# Side-chain swaps in a minibinder against a biotin carboxylase-like protein

The target is a protein from Candidatus Cloacimonadota annotated as similar to biotin carboxylase, or possibly one domain of it.

Target sequence: MLQLNDLQISIAVSGLKTGDNPQPGIPVIRSLRAAGFKGKIIGFVYDAMESGIYLDDIADEIYQMPYPSTGAESFLTRLNYIHSKSKIDVIIPTLDSEIPLYIRLHKELNALGIHTFICTEKQFNLRDKSKLFQYFTSKDVAVPKTVLLNSVAEINKAIQDIEFPVFIKGRLYEAYRANNIIEAQKYFWELQAKWGLPVIMQELMEGDEFNVVIVGDGKGNCLGMVPQRKLVITDKGKGFGGVVVNNPALEKFARKIIQILSWRGPCELEIIKDKEGAFHLLEINPRFPAWVRLAEGSGQNQPAATVLLALGEIIEELPPFKPGVLFIRHSEDIISDINLLGEISVNGELIRMHK

Starting minibinder sequence: GDRQLGLGFTENEAEFYMVRFASNMMKQYAPPVKEIKKLYKKMKEMMKDKKKRQKMLKYFKKLKKIDEDDKESIAKVTKEFYNLVVNS

Predicted starting complex, target first:
């Protein structure tokens, strides 16, 4: 097991929301602490209501960040300010929206002694939803049939190749099931207005869905790989999150994808196994998923590995994962007060007193 | 203890929106933190004046009605509110 107990560094982690649709930051932090990390955790938040602000055992210091859409200059100015007050050694970005900025700022951050271990610009672009089908099918990796729509009229041509029901997907986010052309046209307009062009029309594939969290070394190797299957609840009083599964064919499929991309850093693969048993790649998320603590619990502390890799260390492949390890997601209220909300909101930072 | 201020707001609700606007300035426009602190101090002063307070409460009402996911509308209202405060 990787150990971080001797590291005297500060690690910044973004994405501290909890709840029904949590962000990965708190699970990442929990994984680092499970590896014995005793150094400083700096939290980056984009909203003063992020739950992790109000949990006193998550971050030692918390800073509100400007949205990545404010641009690279504004984002770097804020990072420089934070770095001048509290030296940042490693950043683990956990949100899709900020990944392109950290890629863009890589050289500037390295010059400041701030390290990351994330995908390259080329890898980020190759996993784009609009390129996934063409690129990966050319490499003999199955992806559900996908057509790019630059106008609503193109749906009429696309239905000759893809039968309803279909997914209509936004350029960046969101997907809707469309059962007929009227619904497909409606979702085209909604998604174009929200995310722009192209809108993506994709074969709706029935089957078993899997998620795989991976740390790639940038040379085509998987340093860590943990597959899981989401559990579905049929009883209102019970809930399951996901379970680590042992599926050698799935692992082979995932490894091929990482090899093709020479993927660097964390990612999550979304994969479906069709009725004939064939795997199809649905999506590549270029960061840790919110369930990443399942990997740590199965014997593969992937966030800890990412810290060491960011520092330039060479690490061995992580131990075999343990099938059957389970995560269960829950939520509960945090009780706080308006003065604490005011502190983070007005000052843009919250520095916890050491106890 | 939680005094009514008009337009359906209490003192604690007004405090919530004052700090919410401060946070929105940071995340939407990334100004220096010193400017955000000045803005907040000015807001507290304006809350003591009935006429200036009512103008602020109108903006709190606008922000309250905007979907949290509507970043463009939030940014516009935040900038307008900023201009109200700095010009008062």
């Amino acid at each position: 097991m990787l150990q971080l107990n001797d590291l005297q560094i500060s690690i910044a982690v973004s994405g501290l929301k909890t709840g029904d649709n949590p962000q990965p930051g708190i699970p990442v932090i929990r994984s680092l602490r499970a590896a014995g990390f005793k150094g400083k955790i700096i939290g980056f938040v984009y909203d003063a209501m992020e739950s992790g602000i109000y949990l006193d055992d998550i971050a030692d210091e918390i800073y509100q960040m400007p949205y990545p859409s404010t641009g690279a200059e504004s984002f770097l100015t804020r990072l420089n300010y934070i770095h001048s007050k509290s030296k940042i050694d490693v950043i683990i970005p956990t949100l899709d929206s900020e990944i392109p900025l950290y890629i863009r700022l890589h050289k500037e951050l390295n010059a400041l002694g701030i390290h990351t271990f994330i995908c390259t610009e080329k890898q980020f672009n190759l996993r784009d939803k609009s390129k996934l089908f063409q690129y990966f099918t050319s490499k003999d990796v199955a992806v559900p049939k996908t057509v790019l729509l630059n106008s609503v009229a193109e749906i009429n041509k696309a239905i000759q190749d893809i039968e309803f029901p279909v997914f209509i997907k936004g350029r960046l986010y969101e997907a809707y099931r469309a059962n007929n052309i009227i619904e497909a046209q409606k979702y085209f307009w909604e998604l174009q207005a929200k995310w722009g062009l192209p809108v993506i029309m994709q074969e709706l594939m029935e089957g078993d869905e899997f998620n795989v969290v991976i740390v790639g070394d940038g040379k085509g190797n998987c340093l860590g790989m943990v597959p899981q299957r989401k559990l579905v609840i049929t009883d209102k009083g019970k809930g399951f999150g996901g379970v680590v599964v042992n599926n050698p064919a799935l692992e082979k499929f995932a490894r091929k994808i990482i090899q093709i991309l020479s993927w660097r850093g964390p990612c999550e693969l979304e994969i479906i196994k069709d009725k004939e048993g064939a795997f199809h790649l649905l999506e590549i998320n270029p960061r840790f998923p919110a369930w990443v603590r399942l990997a740590e619990g199965s014997g593969q502390n992937q966030p800890a590995a990412t810290v060491l890799l960011a520092l330039g260390e060479i690490i061995e492949e992580l131990p075999p994962f343990k099938p059957g390890v389970l995560f269960i997601r829950h939520s509960e209220d945090i009780i706080s007060d308006i003065n604490l909300l005011g502190e983070i909101s007005v000052n843009g930072e919250l520095i916890r007193m050491h106890k | 203890g939680d005094r009514q201020l008009g337009l359906g707001f209490t003192e604690n609700e007004a405090e919530f929106y004052m700090v919410r606007f401060a946070s929105n300035m940071m995340k939407q426009y990334a100004p220096p933190v010193k400017e955000i602190k000045k803005l907040y101090k000015k807001m507290k002063e304006m809350m003591k004046d009935k006429k200036k307070r009512q103008k602020m409460l109108k903006y709190f009402k606008k922000l309250k009605k905007i979907d949290e996911d509507d970043k463009e509308s939030i940014a516009k209202v935040t900038k307008e509110f900023y201009n109200l405060v700095v010009n008062s």

All structures and binding effects described here are computational predictions, not laboratory measurements.

## K71→A

With K71→A, predicted binding holds steady relative to the starting design, which serves as the first reference. K71, in helix 4 of the binder, rests against target Y67, whereas alanine makes no consistent contact with the target. Losing the long lysine side chain has little apparent cost, which suggests that its contact with the tyrosine is dispensable. The swap is not kept.

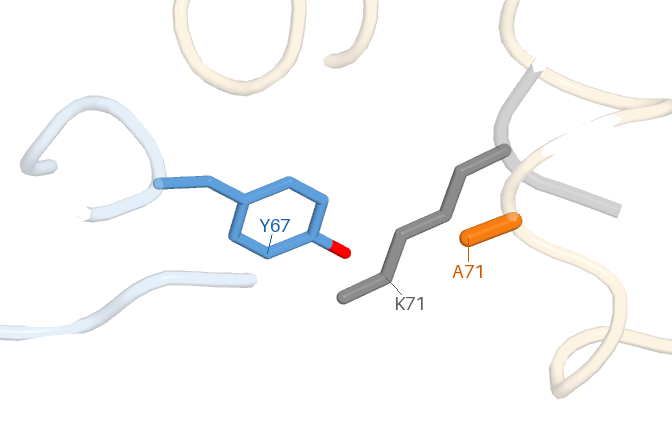
K71→A is shown near target Y67, with the old side chain in gray, the new one in orange and the target in blue. Each close-up shows one of several predicted models, with close polar atoms joined by dashes; the text goes by what most predictions agree on, which may be fewer bonds.

## A22→N

If A22→N is introduced into the binder, binding is expected to weaken sharply. A22 sits in helix 1 and only grazes target S345 and V346. The variant cannot be placed reliably on the target, so its contacts are unknown. A likely explanation is that the space beside this target helix fits a methyl group but not a larger amide that needs hydrogen-bond partners. The reference retains A22.

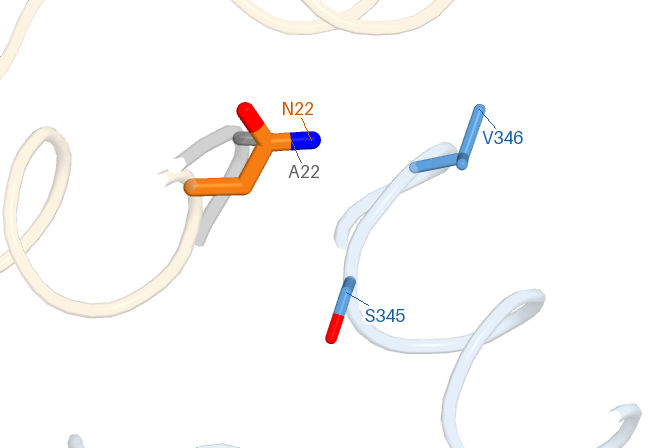
A22→N is shown with target S345 and V346.

## F16→H and V33→L

Together, F16→H and V33→L appear highly detrimental to modelled binding. In the reference, F16 in helix 1 lies against target L341, and V33 in helix 2 meets target N347. The variant has no dependable binding geometry. Histidine may be too polar a partner for the target leucine, and the longer side chain at position 33 may crowd its surroundings, but this variant cannot separate the two effects. Neither swap is kept.

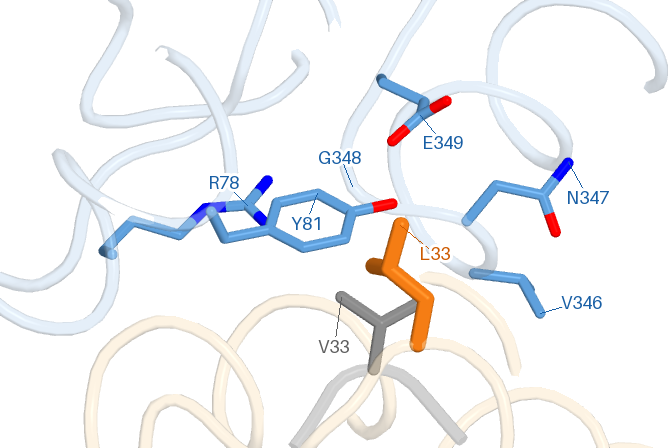
V33→L is overlaid on the reference pose, near target R78, Y81 and V346 through E349.

## K27→R

With K27→R, predicted binding improves. K27, in helix 1 of the binder, forms a salt bridge with target D47, leans on target Y67 and shares a backbone-to-backbone hydrogen bond with that tyrosine. Arginine preserves all of this and adds a hydrogen bond to Y67. Its broad guanidinium group keeps the positive charge while offering more hydrogen-bond donors, which plausibly suits these polar target loops. Although binder I36 loses contact with target V346, this variant becomes the reference.

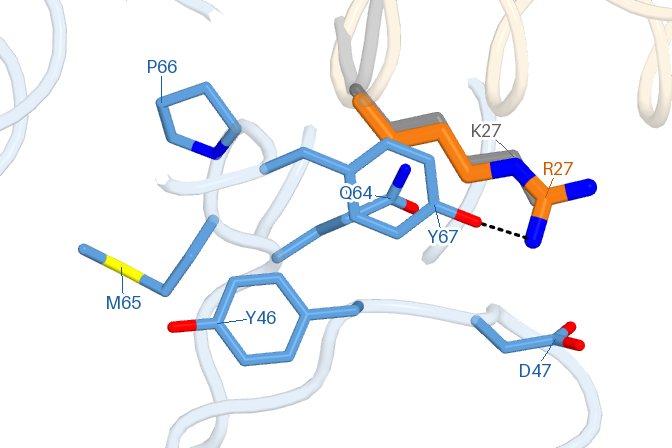
K27→R is shown among target Y46, D47 and Q64 through Y67.

## K37→L

If K37→L is introduced, binding is predicted to weaken. K37, in helix 2 of the binder, lies along target N347, while leucine contacts the neighboring V346 instead. Pairing leucine with valine is chemically reasonable, but it comes at the expense of the asparagine contact. A flexible side chain with a polar tip may be the better match for this target loop. The reference retains K37.

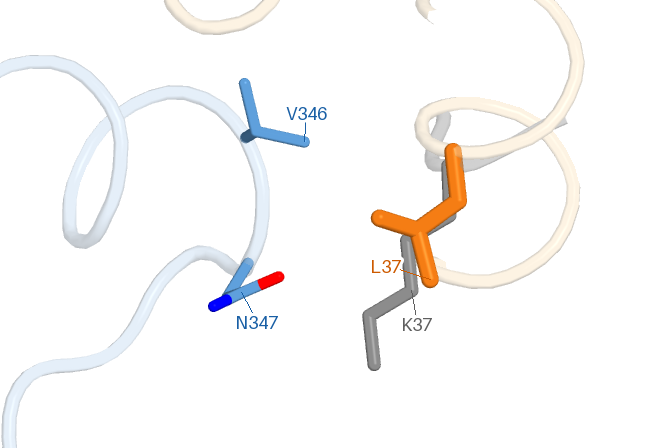
K37→L is shown beside target V346 and N347.

## V19→Q and Q28→V

The combination of V19→Q and Q28→V appears inconsequential for computed binding. Both positions are in helix 1. Like the valine it replaces, Q19 contacts target L341, G342 and S345, and it also hydrogen-bonds to the backbone of I338 and G342, but the contact with V346 is lost. Binder Q28 rests on target Y67, whereas V28 only brushes T70.

Elsewhere, binder S23 gains a backbone-to-backbone hydrogen bond with target S345, and binder R27 bonds to the backbone of target Y46. The new bonds may offset the lost packing, or they may do little more than replace bonds to water. Neither swap is carried forward.

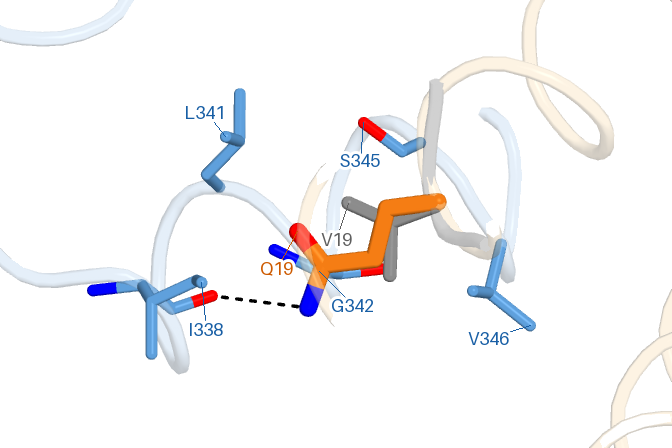
V19→Q is shown with target I338, L341, G342, S345 and V346.

## F16→L

With F16→L, modelled binding weakens. The phenylalanine in helix 1 contacts target L341, while leucine meets I338 instead. Binder I36 regains target V346, but binder V19 loses target S345, and a salt bridge that the reference makes between binder R20 and target D47 disappears. Hydrophobicity alone therefore seems insufficient at position 16, where the large, flat ring may help seat the whole helix. F16 stays.

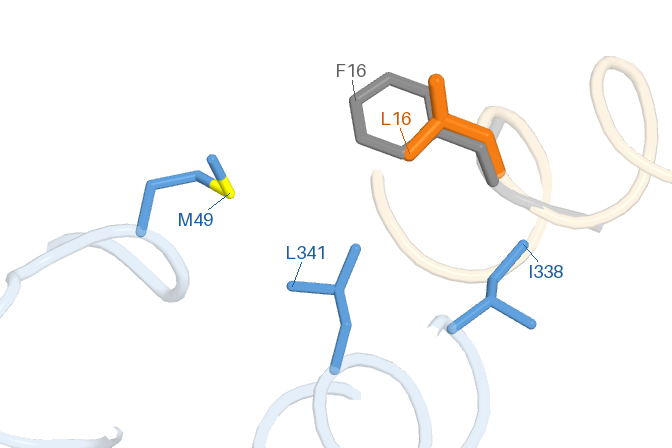
F16→L is shown near target M49, I338 and L341.

## V33→H and Y40→W

If V33→H and Y40→W are introduced together, binding is expected to weaken greatly. In the reference, these helix 2 residues contact target N347 and V346, respectively. No reliable complex emerges for the variant. Both swaps add bulk to the same face of the helix and may hold it away from the target, although neither is tested alone. The reference is unchanged.

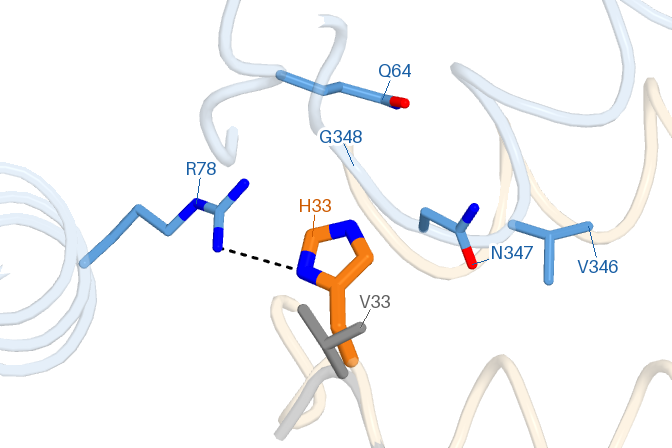
V33→H is shown with target Q64, R78, V346, N347 and G348.

## F16→P

F16→P appears severely detrimental to predicted binding. The swap removes the ring that covers target L341, and the variant has no well-defined position on the target. Proline also lacks the backbone NH needed for regular helical hydrogen bonding, so it may distort helix 1. That would account for a larger penalty than leucine incurs at the same position. The swap is dropped.

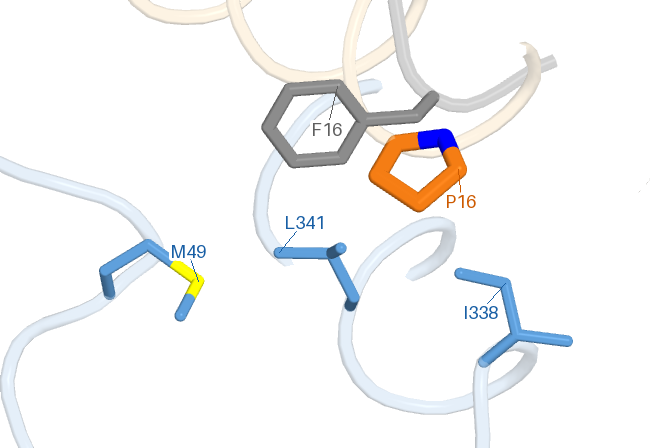
F16→P is shown near target M49, I338 and L341.

## Y40→F

With Y40→F, computed binding weakens. The swap removes only a hydroxyl group from this helix 2 residue, and both rings sit against target V346. Binder I36 picks up contact with V346, while binder V19 loses target S345, which hints at a small shift in how the helices rest. The tyrosine shows no hydrogen bond to the target, so the contacts do not fully explain the loss. The reference retains Y40.

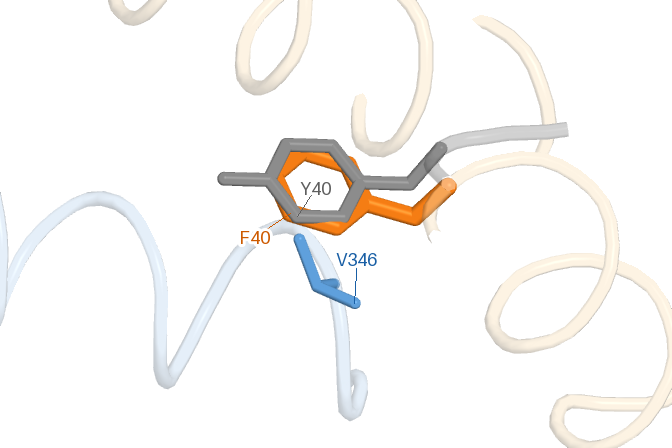
Y40→F is shown beside target V346.

## S23→Y

If S23→Y is introduced, binding is predicted to weaken substantially. S23, in helix 1, hydrogen-bonds to target Q64 through both its backbone and its side chain, and it also touches target S345. Tyrosine keeps the S345 contact and reaches target A48, but the bonds to Q64 are gone.

Nearby, binder V19 and A22 lose their contacts with target S345 and V346, respectively, although binder I36 gains V346. The ring probably cannot fit where serine does and pushes this part of the helix out of place. The swap is not kept.

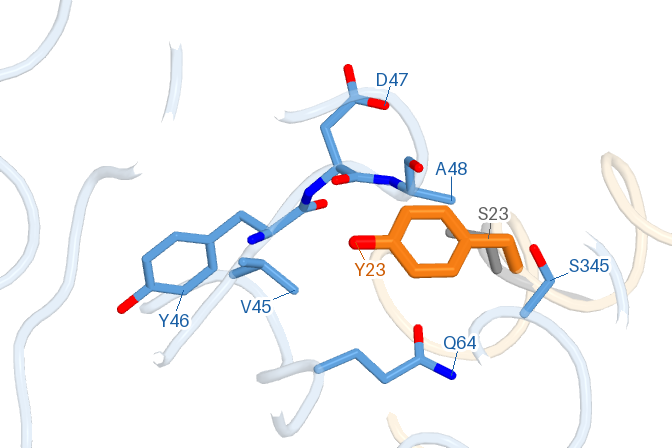
S23→Y is shown among target V45 through A48, Q64 and S345.

## N12→T

N12→T appears beneficial to modelled binding. Position 12 lies in helix 1 of the binder, and both asparagine and threonine make only glancing contact with target I338. Threonine's methyl group might be a better neighbor for isoleucine than an amide is, but the contacts do not explain the improvement. This variant, which also carries K27→R, becomes the reference.

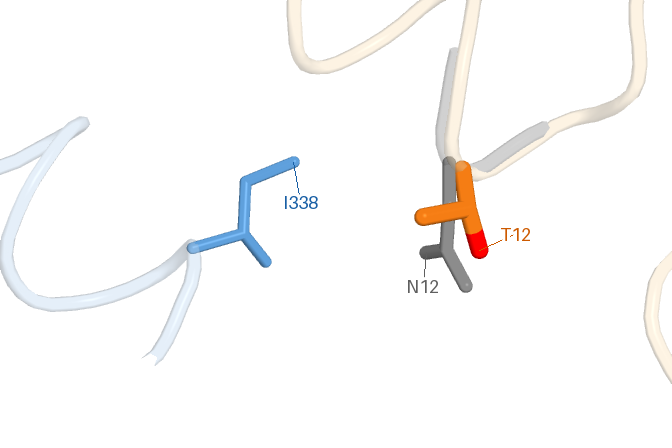
N12→T is shown near target I338.

## Q28→F and P31→V

With Q28→F and P31→V together, predicted binding improves. At position 28 in helix 1, phenylalanine lies against target Y67 as glutamine does, now pairing one aromatic ring with another. Position 31, in the following binder loop, has no persistent target contact as either proline or valine. Binder M26 gains packing against target P66 and binder R27 against target D47, while binder K71 leaves Y67.

The aromatic pairing is a plausible source of the gain, but removing proline could also let the loop settle differently, so neither swap can be credited alone. Both enter the reference.

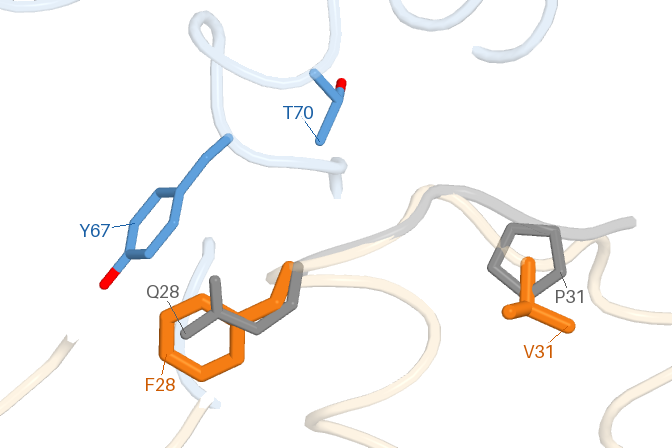
Q28→F and P31→V are shown with target Y67 and T70.

## A30→E

If A30→E is introduced, binding is expected to weaken sharply. A30, in the binder loop after helix 1, nestles against target P66 and T70. Glutamate keeps these contacts and extends to target S74, but it forms no salt bridge or hydrogen bond. The likely cost is that of confining a larger, charged group without a partner to compensate for lost hydration. The reference retains A30.

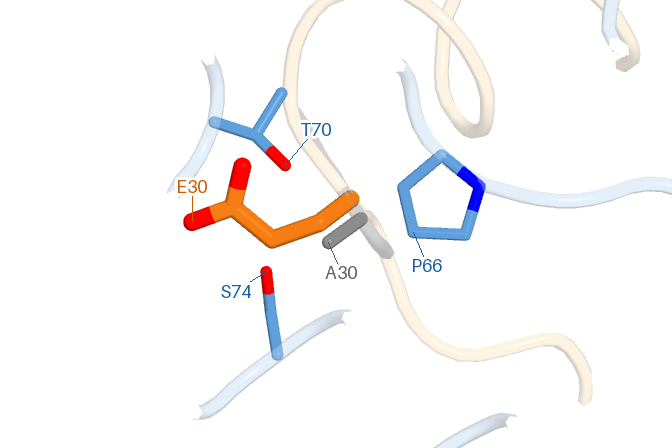
A30→E is shown beside target P66, T70 and S74.

## The design with N12→T, K27→R, Q28→F and P31→V

The best design in the series carries these four swaps and is predicted to bind far better than the starting design, with a confidently modelled interface.

Final minibinder sequence: GDRQLGLGFTETEAEFYMVRFASNMMRFYAVPVKEIKKLYKKMKEMMKDKKKRQKMLKYFKKLKKIDEDDKESIAKVTKEFYNLVVNS

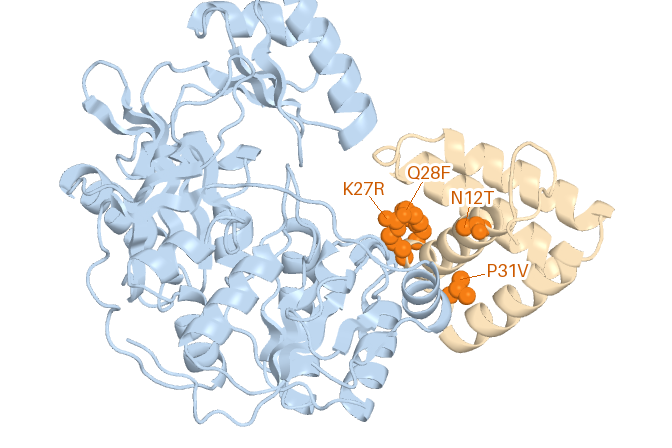
The final complex is shown with the target in pale blue, the binder in pale orange and the side chains that differ from the start as orange spheres.

## What the predictions favor

Binder helix 1 carries most of the interface. Along the target helix from I338 to V346, the predictions favor phenylalanine at binder position 16, a small residue at 22 and threonine over asparagine at 12. Toward target D47, Q64 and Y67, they favor a compact hydrogen-bonding serine at 23 and arginine at 27, supported by the R20 salt bridge and M26 packing. Phenylalanine at 28 is favored in combination with valine at 31, and alanine suits position 30.

Binder helix 2 covers target V346 and N347, where the favored design keeps V33, I36, K37 and Y40. There is some latitude at binder position 71, and at 19 and 28 when they change together.

The predictions argue against leucine or proline at 16, larger polar or charged side chains at 22, 23 and 30, leucine at 37 and removal of the hydroxyl at 40. Extra bulk at 33 is also suspect, though it is tested only alongside other swaps. Overall, the modelled target favors side chains matched to the local space and polarity, and added contacts alone do not ensure better predicted binding.